# Mutating a minibinder against a JAB domain-containing protein

The target was a JAB domain-containing protein from Nitrososphaerota.

Target sequence: MMVKKVILPSKVADSLLEMAKLAYPLEMLALLRGKKKGDGVYIEELLFAPLSEHSGSSVYFRLDLLPMDFTIVGLAHSHPSGIPKPSLDDLYNFIGRVMLILIPPFSSYRDIYAFNSDGKSLSIVIEP

Starting binder sequence: PPTLKEEVLEGAKVFPKKEAEKVVDAYLEGYGKLLGKKPEDVTPESLSKLSIEELNEVGRENMRKAKGKQERRIVRAVFFQFLFAIEDWLQAQQ

In silico complex, binder last:
């Protein structure tokens, strides 16, 4: 079933916004753990693993570290530029099923955008 | 219904088709060897019989063979599409 929406707990959304704000003007980057259920991807937690800790390659994700239950569902990062769309490089570096992009001022859930691997927008449902 | 190759290529369509197809073919060949099957006979069901280590072994081999940054990106993206095809098939069995 095609993914149409991202279910994002408010605590996770708040953490993403806070971390993007703290990193500004640098980019914030986080892996998203969760699960796909029907047409929704449910975000459960964030992982802040440095990409460079693996043999000096920042682009290399350890394929042997992927869990059998496929808990890595996406990637979140900020665009300090304020562009609320994935770049071509973002799409080429796509991880998992969904991408979240956060833009300044990082002060509202409306500053969070979601996309699939084609760069098409997905709905975000904030859970209290 | 789409073939496994068509499904995986659809999930990687941001990349130029010929480059993505080359990588998908390399995965199907690698998985076929482990399964004792022709690449065209590899299915999500047959892939579900491979261990996570076997799935990753083919991915690591393709990553090692990749030439340049763009091909490494494609190898990673295609690996996830094969995993998703397995996961979606397993969920459909329930």
């Amino acid at each position: 079933m095609m993914v149409k929406k991202v279910i994002l707990p408010s605590k996770v959304a708040d953490s993403l916004l806070e971390m993007a704000k703290l990193a500004y003007p640098l980019e914030m980057l986080a892996l998203l753990r969760g699960k796909k259920k029907g047409d929704g991807v449910y975000i459960e937690e964030l992982l802040f693993a440095p990409l460079s800790e693996h043999s000096g390659s920042s682009v290399y994700f350890r394929l042997d570290l992927l869990p059998m239950d496929f808990t890595i569902v996406g990637l979140a990062h900020s665009h300090p530029s304020g562009i609320p769309k994935p770049s071509l490089d973002d799409l080429y570096n796509f991880i998992g099923r969904v991408m979240l992009i956060l833009i300044p001022p990082f002060s509202s859930y409306r500053d969070i955008y979601a996309f699939n691997s084609d760069g098409k927008s997905l709905s975000i449902v904030i859970e209290p | 219904p789409p073939t496994l190759k068509e499904e995986v290529l659809e999930g990687a369509k941001v990349f130029p088709k010929k480059e993505a197809e080359k990588v998908v073919d390399a995965y199907l060949e690698g998985y076929g060897k482990l399964l004792g099957k022709k690449p065209e006979d590899v299915t999500p069901e047959s892939l579900s019989k491979l261990s996570i280590e076997e799935l990753n072994e083919v991915g690591r081999e393709n990553m090692r063979k990749a030439k340049g940054k763009q091909e490494r990106r494609i190898v990673r993206a295609v690996f996830f599409q094969f995993l998703f095809a397995i996961e979606d098939w397993l969920q459909a069995q329930q």

All structures and outcomes here were computed rather than measured, and real binding may differ.

## F80L

The F80L variant underperformed the starting design in silico by a wide margin. F80, in the binder's fifth helix, had rested against the target's hydrophobic L66 and I95, and with leucine there the binder could not be placed reliably. The patch probably needed the size and flat face of the ring. The starting sequence remained the working design.

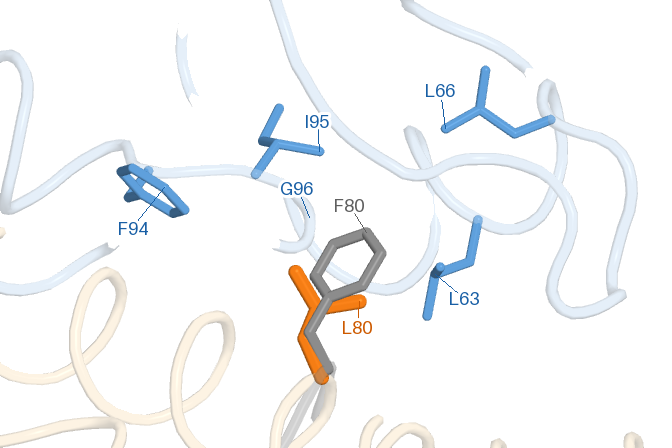
F80L near target L63, L66, F94, I95 and G96, with the old side chain in gray, the new one in orange and target residues in blue. Throughout, dashed lines are the polar contacts of just the one model drawn; the text counts only contacts that most of the models share.

## R60E

R60E left predicted affinity essentially unchanged and was not kept. The arginine, in binder helix 4, had only grazed target L63 and D64. With glutamate the binder shifted, bringing both E60 and its own M63 against target F61. That a charge reversal was tolerated suggested that little depended on this charge.

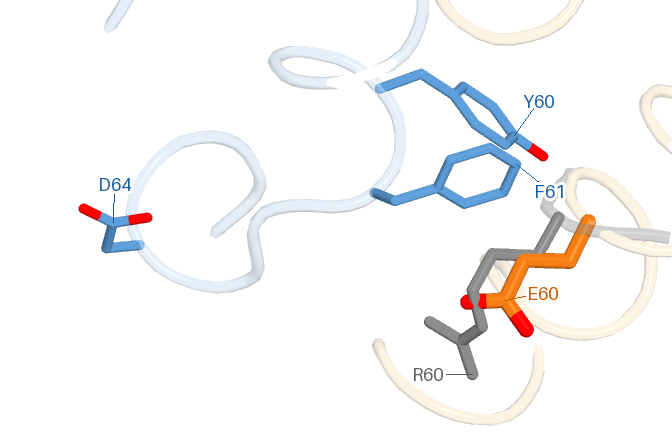
R60E with target Y60, F61 and D64.

## E87L

Predicted affinity decreased sharply with E87L, and the mutation was dropped. E87, in binder helix 5, had lain against target F70 while forming a salt bridge with target R97. The variant gave no trustworthy model of the complex. Leucine can offer a nonpolar surface but cannot pair with arginine, so the missing charge was the likely cause.

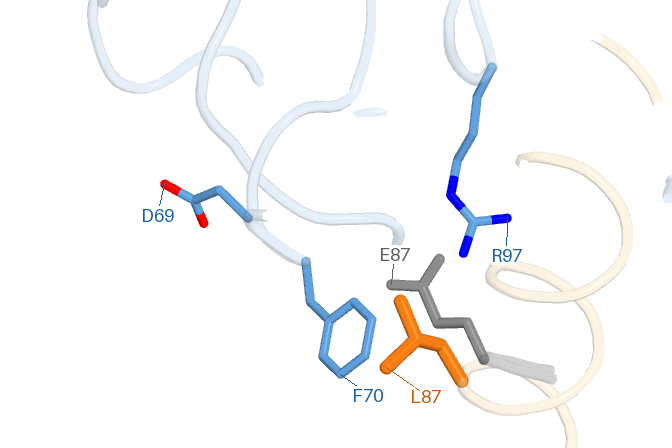
E87L beside target D69, F70 and R97.

## R73L

R73L was predicted to diminish binding and was discarded. From binder helix 5, the arginine had formed a salt bridge with target D89, leaned on Y92 and hydrogen-bonded to N93. Leucine still touched Y92 and N93 but made neither polar interaction, and binder Q70 lost contact with target Y92. A new hydrogen bond from binder R76 to the target's N93 backbone apparently did not compensate.

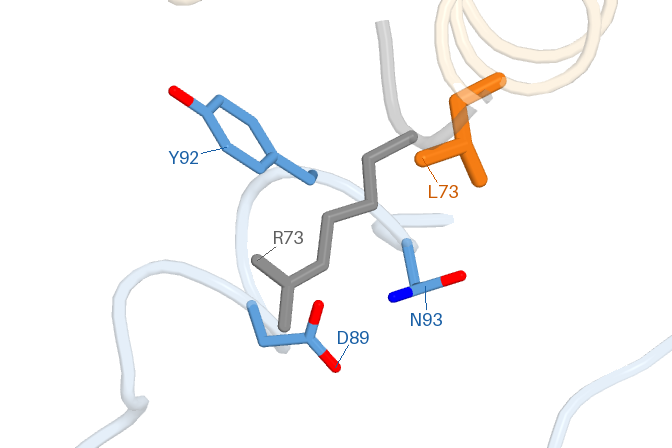
R73L with target D89, Y92 and N93.

## E87R

E87R fell far short of the working design in silico, so the glutamate stayed. No reliable binding mode emerged from which to read new contacts. Still, the mutation put a positive charge where the binder had paired with target R97, plausibly turning attraction into repulsion.

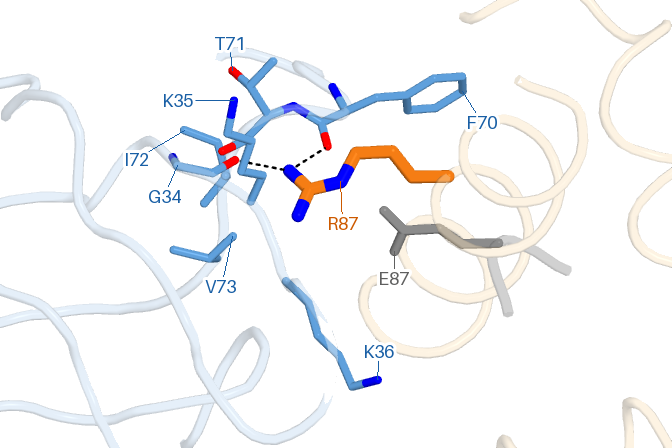
E87R with target residues including K36, F70 and I72.

## Q91E

Predicted affinity increased with Q91E. Near the end of binder helix 5, the glutamine had only brushed target K36. Glutamate formed a salt bridge with that lysine and a hydrogen bond to the backbone of target G38. The two side chains are almost the same shape, so the gain probably came from the complementary charge. This variant became the working design.

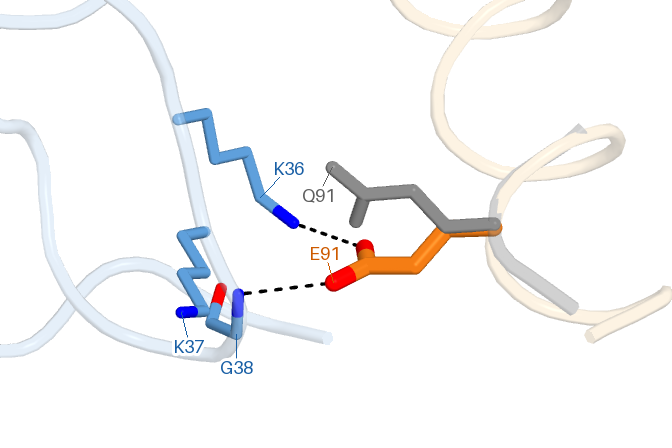
Q91E near target K36, K37 and G38, with the old binder superimposed on the new pose.

## Q70R

Q70R was predicted to diminish binding greatly and was not adopted. The glutamine in binder helix 5 had sat against target Y92, whereas arginine found no lasting partner. Elsewhere, binder R76 gained a hydrogen bond to the backbone of target L63. Losing part of the packing around Y92 may have outweighed that gain.

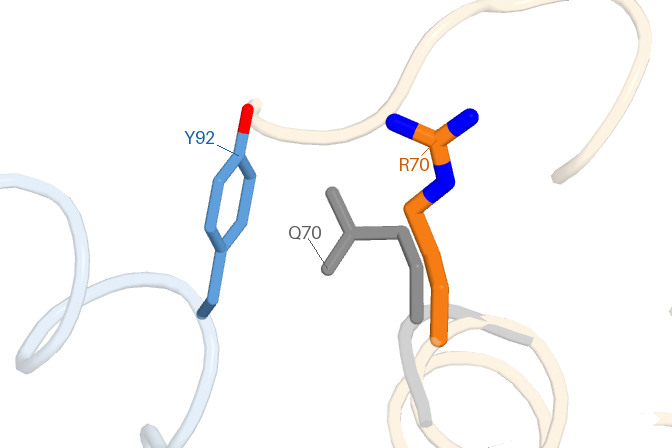
Q70R beside target Y92.

## L55F

The L55F variant underperformed the working design in silico and was set aside. Neither leucine nor phenylalanine at this site in binder helix 4 touched the target consistently, so the contacts did not explain the loss.

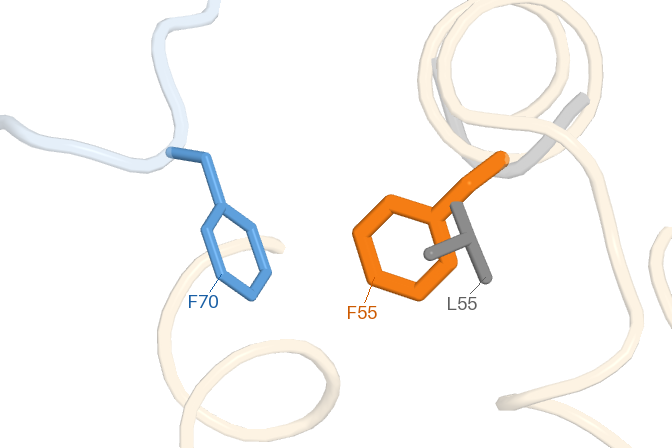
L55F with target F70.

## V14M

With V14M, predicted affinity decreased steeply, and valine was retained. Both side chains reached from a binder loop to target L91 and Y92, but in the variant binder E87 lost its contact with target F70. The longer methionine may have disturbed how the binder sat, although its own contacts gave no reason for so large a drop.

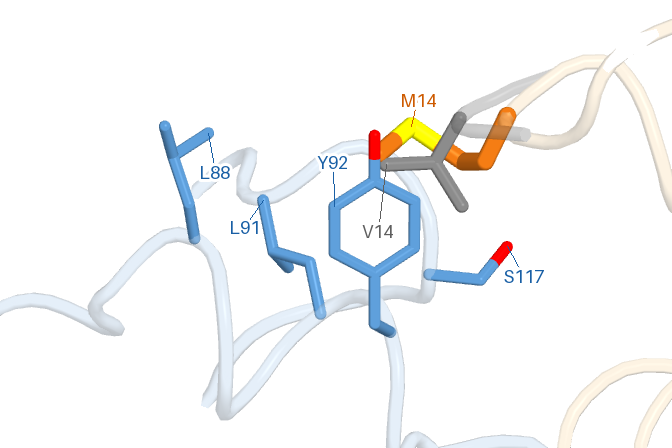
V14M among target L88, L91, Y92 and S117.

## F15I

F15I heavily underperformed the working design in silico and was rejected. In the same binder loop, F15 had lain against target Y92, a contact that isoleucine did not maintain. Binder V14 also let go of Y92, binder E87 left target F70, and binder D88 lost its salt bridge to target K36. The pairing of aromatic rings seemed to steady the interface well beyond the loop.

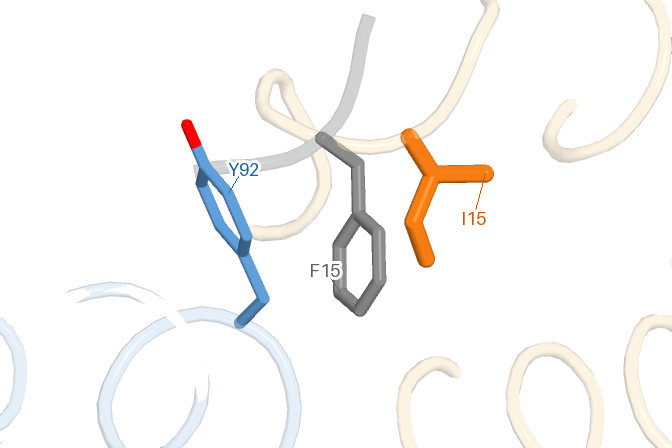
F15I beside target Y92.

## L55K

L55K was predicted to diminish binding, so leucine stayed. Lysine, like leucine, made no persistent contact with the target. Since an aromatic and a charged replacement both did worse, leucine may have suited the binder's own packing around helix 4, though the interface contacts could not show this.

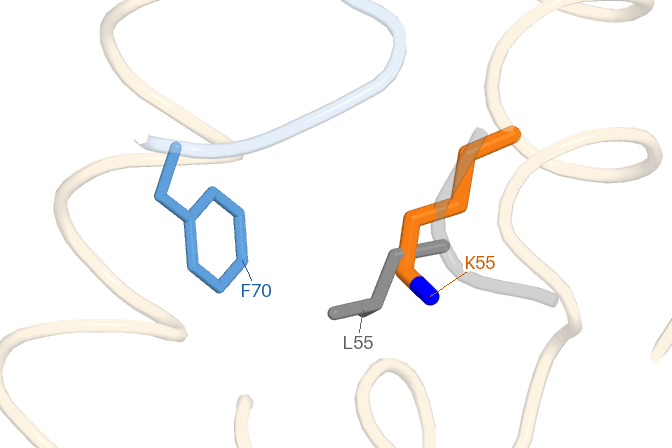
L55K with target F70.

## L90M

The L90M variant outperformed the working design in silico. Neither residue at this position in binder helix 5 engaged the target steadily, which left the gain unexplained by contacts. An indirect effect on the helix carrying E87 and E91 was one possibility. The working design was now L90M+Q91E.

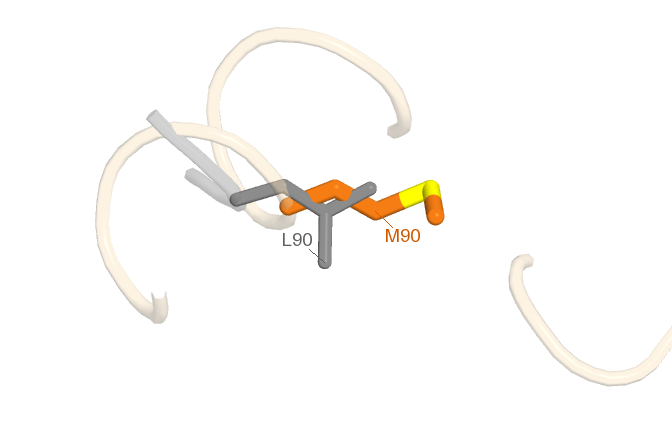
L90M, with no target residue near enough to be drawn.

## I52D

Predicted affinity decreased with I52D, which was not carried forward. In the working design, I52 of binder helix 4 lay against target D69 and F70, and aspartate kept only F70. Binder F80 lost target I72, while binder V14 picked up target L91. A short acidic side chain was probably a poor match for an aromatic ring next to another acid.

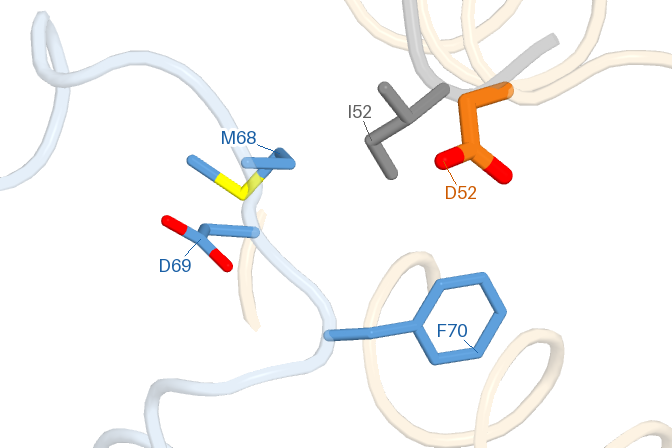
I52D near target M68, D69 and F70.

## F15I again

Repeated on the current working design, F15I again decreased predicted affinity sharply and was dropped. Isoleucine failed to hold target Y92, and this time the binder shifted. Its K13 lost a salt bridge to target D118, its V14 left target Y92, and its I52 left target D69. New contacts from binder N56 to target D69 and the F70 backbone, and from binder R60 to target M68, apparently could not replace the aromatic anchor.

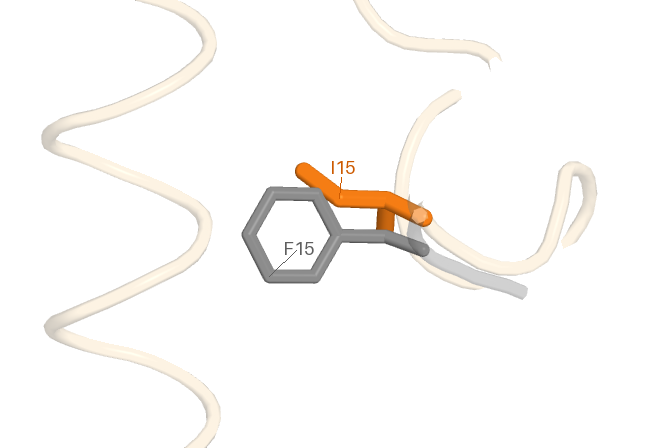
F15I with the old binder superimposed on the new pose and no target residue near enough to be drawn.

## M63H

M63H performed on a par with the working design in silico, and methionine was kept. In binder helix 4, methionine had touched target D64, while histidine touched both D64 and L65. Reaching an additional residue was evidently not enough to boost predicted binding.

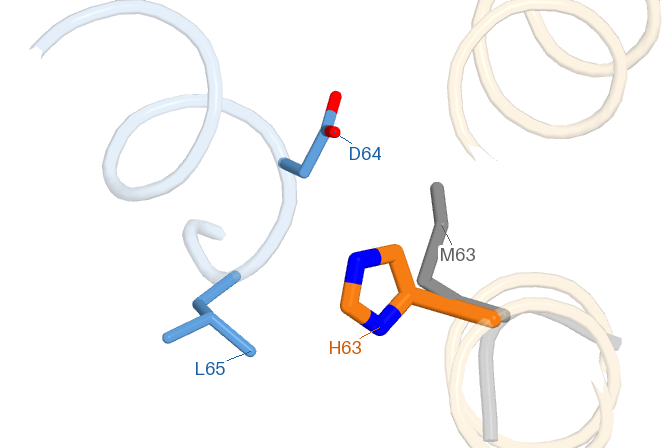
M63H beside target D64 and L65.

## I52R

I52R was predicted to diminish binding and was discarded. Arginine gave up target D69 and F70 to lie against M68 and hydrogen-bond to its backbone. The binder shifted, its N56 losing a hydrogen bond to that backbone and its F80 losing target M68 and I72, although its K13 and V14 gained packing against target D118 and L91, respectively. With either charge doing worse, position 52 appeared to prefer a nonpolar side chain.

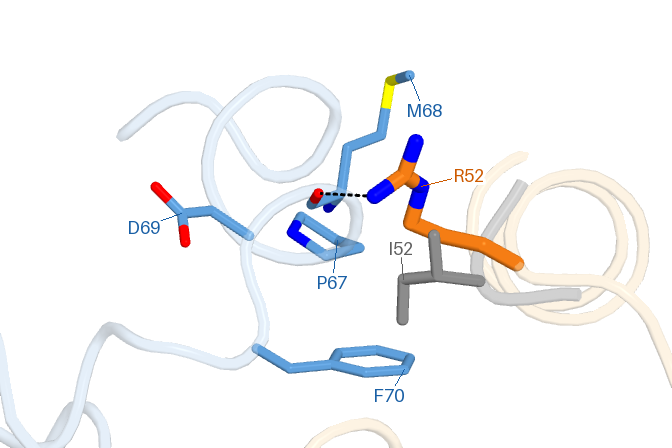
I52R with target P67, M68, D69 and F70.

## E87K

The E87K variant underperformed severely in silico and was not kept. As with leucine and arginine, the binder's position on the target became uncertain. Every replacement had removed the carboxylate that paired with target R97, making the lost salt bridge a simpler common explanation than charge repulsion alone.

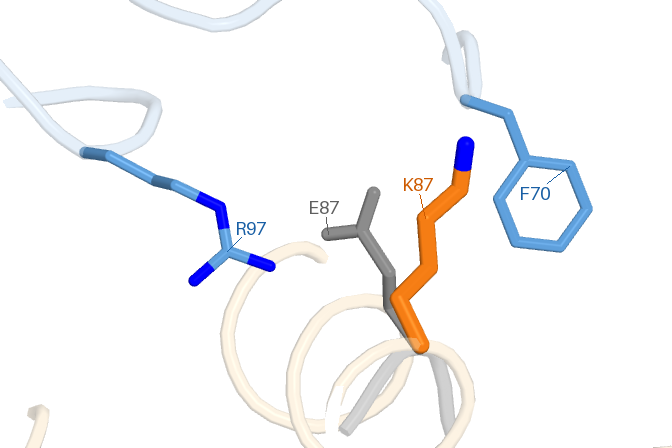
E87K beside target F70 and R97.

## E91Q

The reversion E91Q decreased predicted affinity, so glutamate stayed. The salt bridge to target K36 gave way to a hydrogen bond with its backbone. Binder I52 lost target F70 and binder R76 lost target I95, while binder V14 gained target L91. The result supported the view that the charge at binder position 91 mattered.

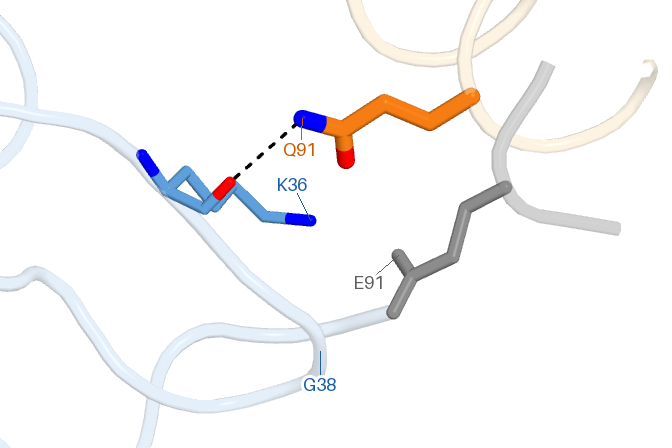
E91Q near target K36 and G38.

## G59R

G59R was predicted to boost binding and was taken into the working design. The glycine in binder helix 4 had made no stable contact, whereas arginine hydrogen-bonded to the backbone of target D64 and L66. Its length and hydrogen-bond donors suit exposed carbonyls, and replacing glycine may also have steadied the helix. The gain came even though binder K13 lost its salt bridge to target D118.

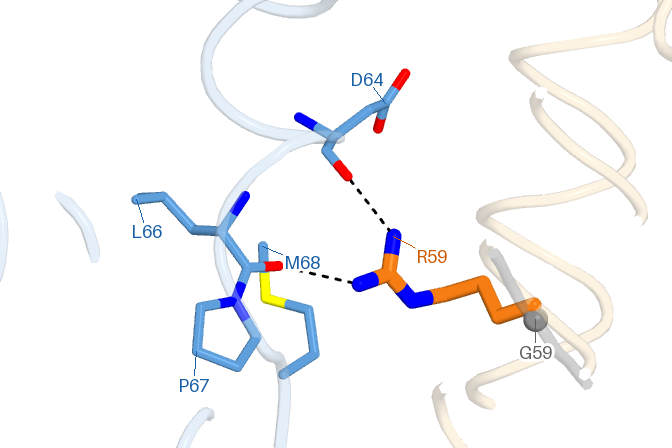
G59R with target D64, L66, P67 and M68.

## G59R+L90M+Q91E

The best design overall carried G59R+L90M+Q91E. It far outperformed the starting design in silico, and its interface was predicted with confidence.

Final binder sequence: PPTLKEEVLEGAKVFPKKEAEKVVDAYLEGYGKLLGKKPEDVTPESLSKLSIEELNEVRRENMRKAKGKQERRIVRAVFFQFLFAIEDWMEAQQ

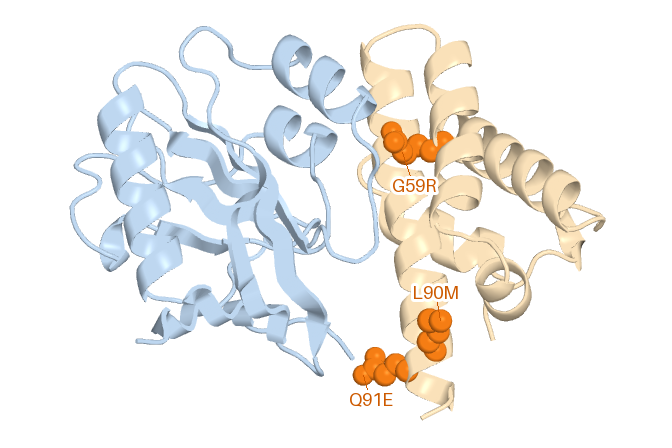
The final complex, with the target in pale blue, the binder in pale orange and the side chains that differ from the start as orange spheres.

## What this target wants from a binder

The predictions favored a helix with a hydrophobic middle and complementary charges on either side. In the final model, binder F80 sat among target M68, I72, I95 and G96, and leucine had been a poor substitute for it. Acidic residues were preferred at binder positions 87 and 91, opposite target R97 and K36, and arginine at position 73, opposite target D89 and N93. Binder R76, F79, L83, F84 and I86 completed this face but were never mutated.

Target Y92 appeared to be another anchor, best served by an aromatic ring at binder position 15, a compact valine at 14 and glutamine at 70. Along binder helix 4, the predictions favored aliphatic residues at 52 and 55, both against target F70 in the final model, and arginine at 59 to reach the target backbone. Methionine was preferred at binder position 90 without a steady contact, while 60 and 63 tolerated the mutations tried.

The changes to avoid, by these predictions, were removing the acid at binder position 87 or 91, trading F15, F80 or R73 for an aliphatic residue, putting a charge at 52 or 55 or a ring at 55, and lengthening the side chains at 14 or 70 beside target Y92.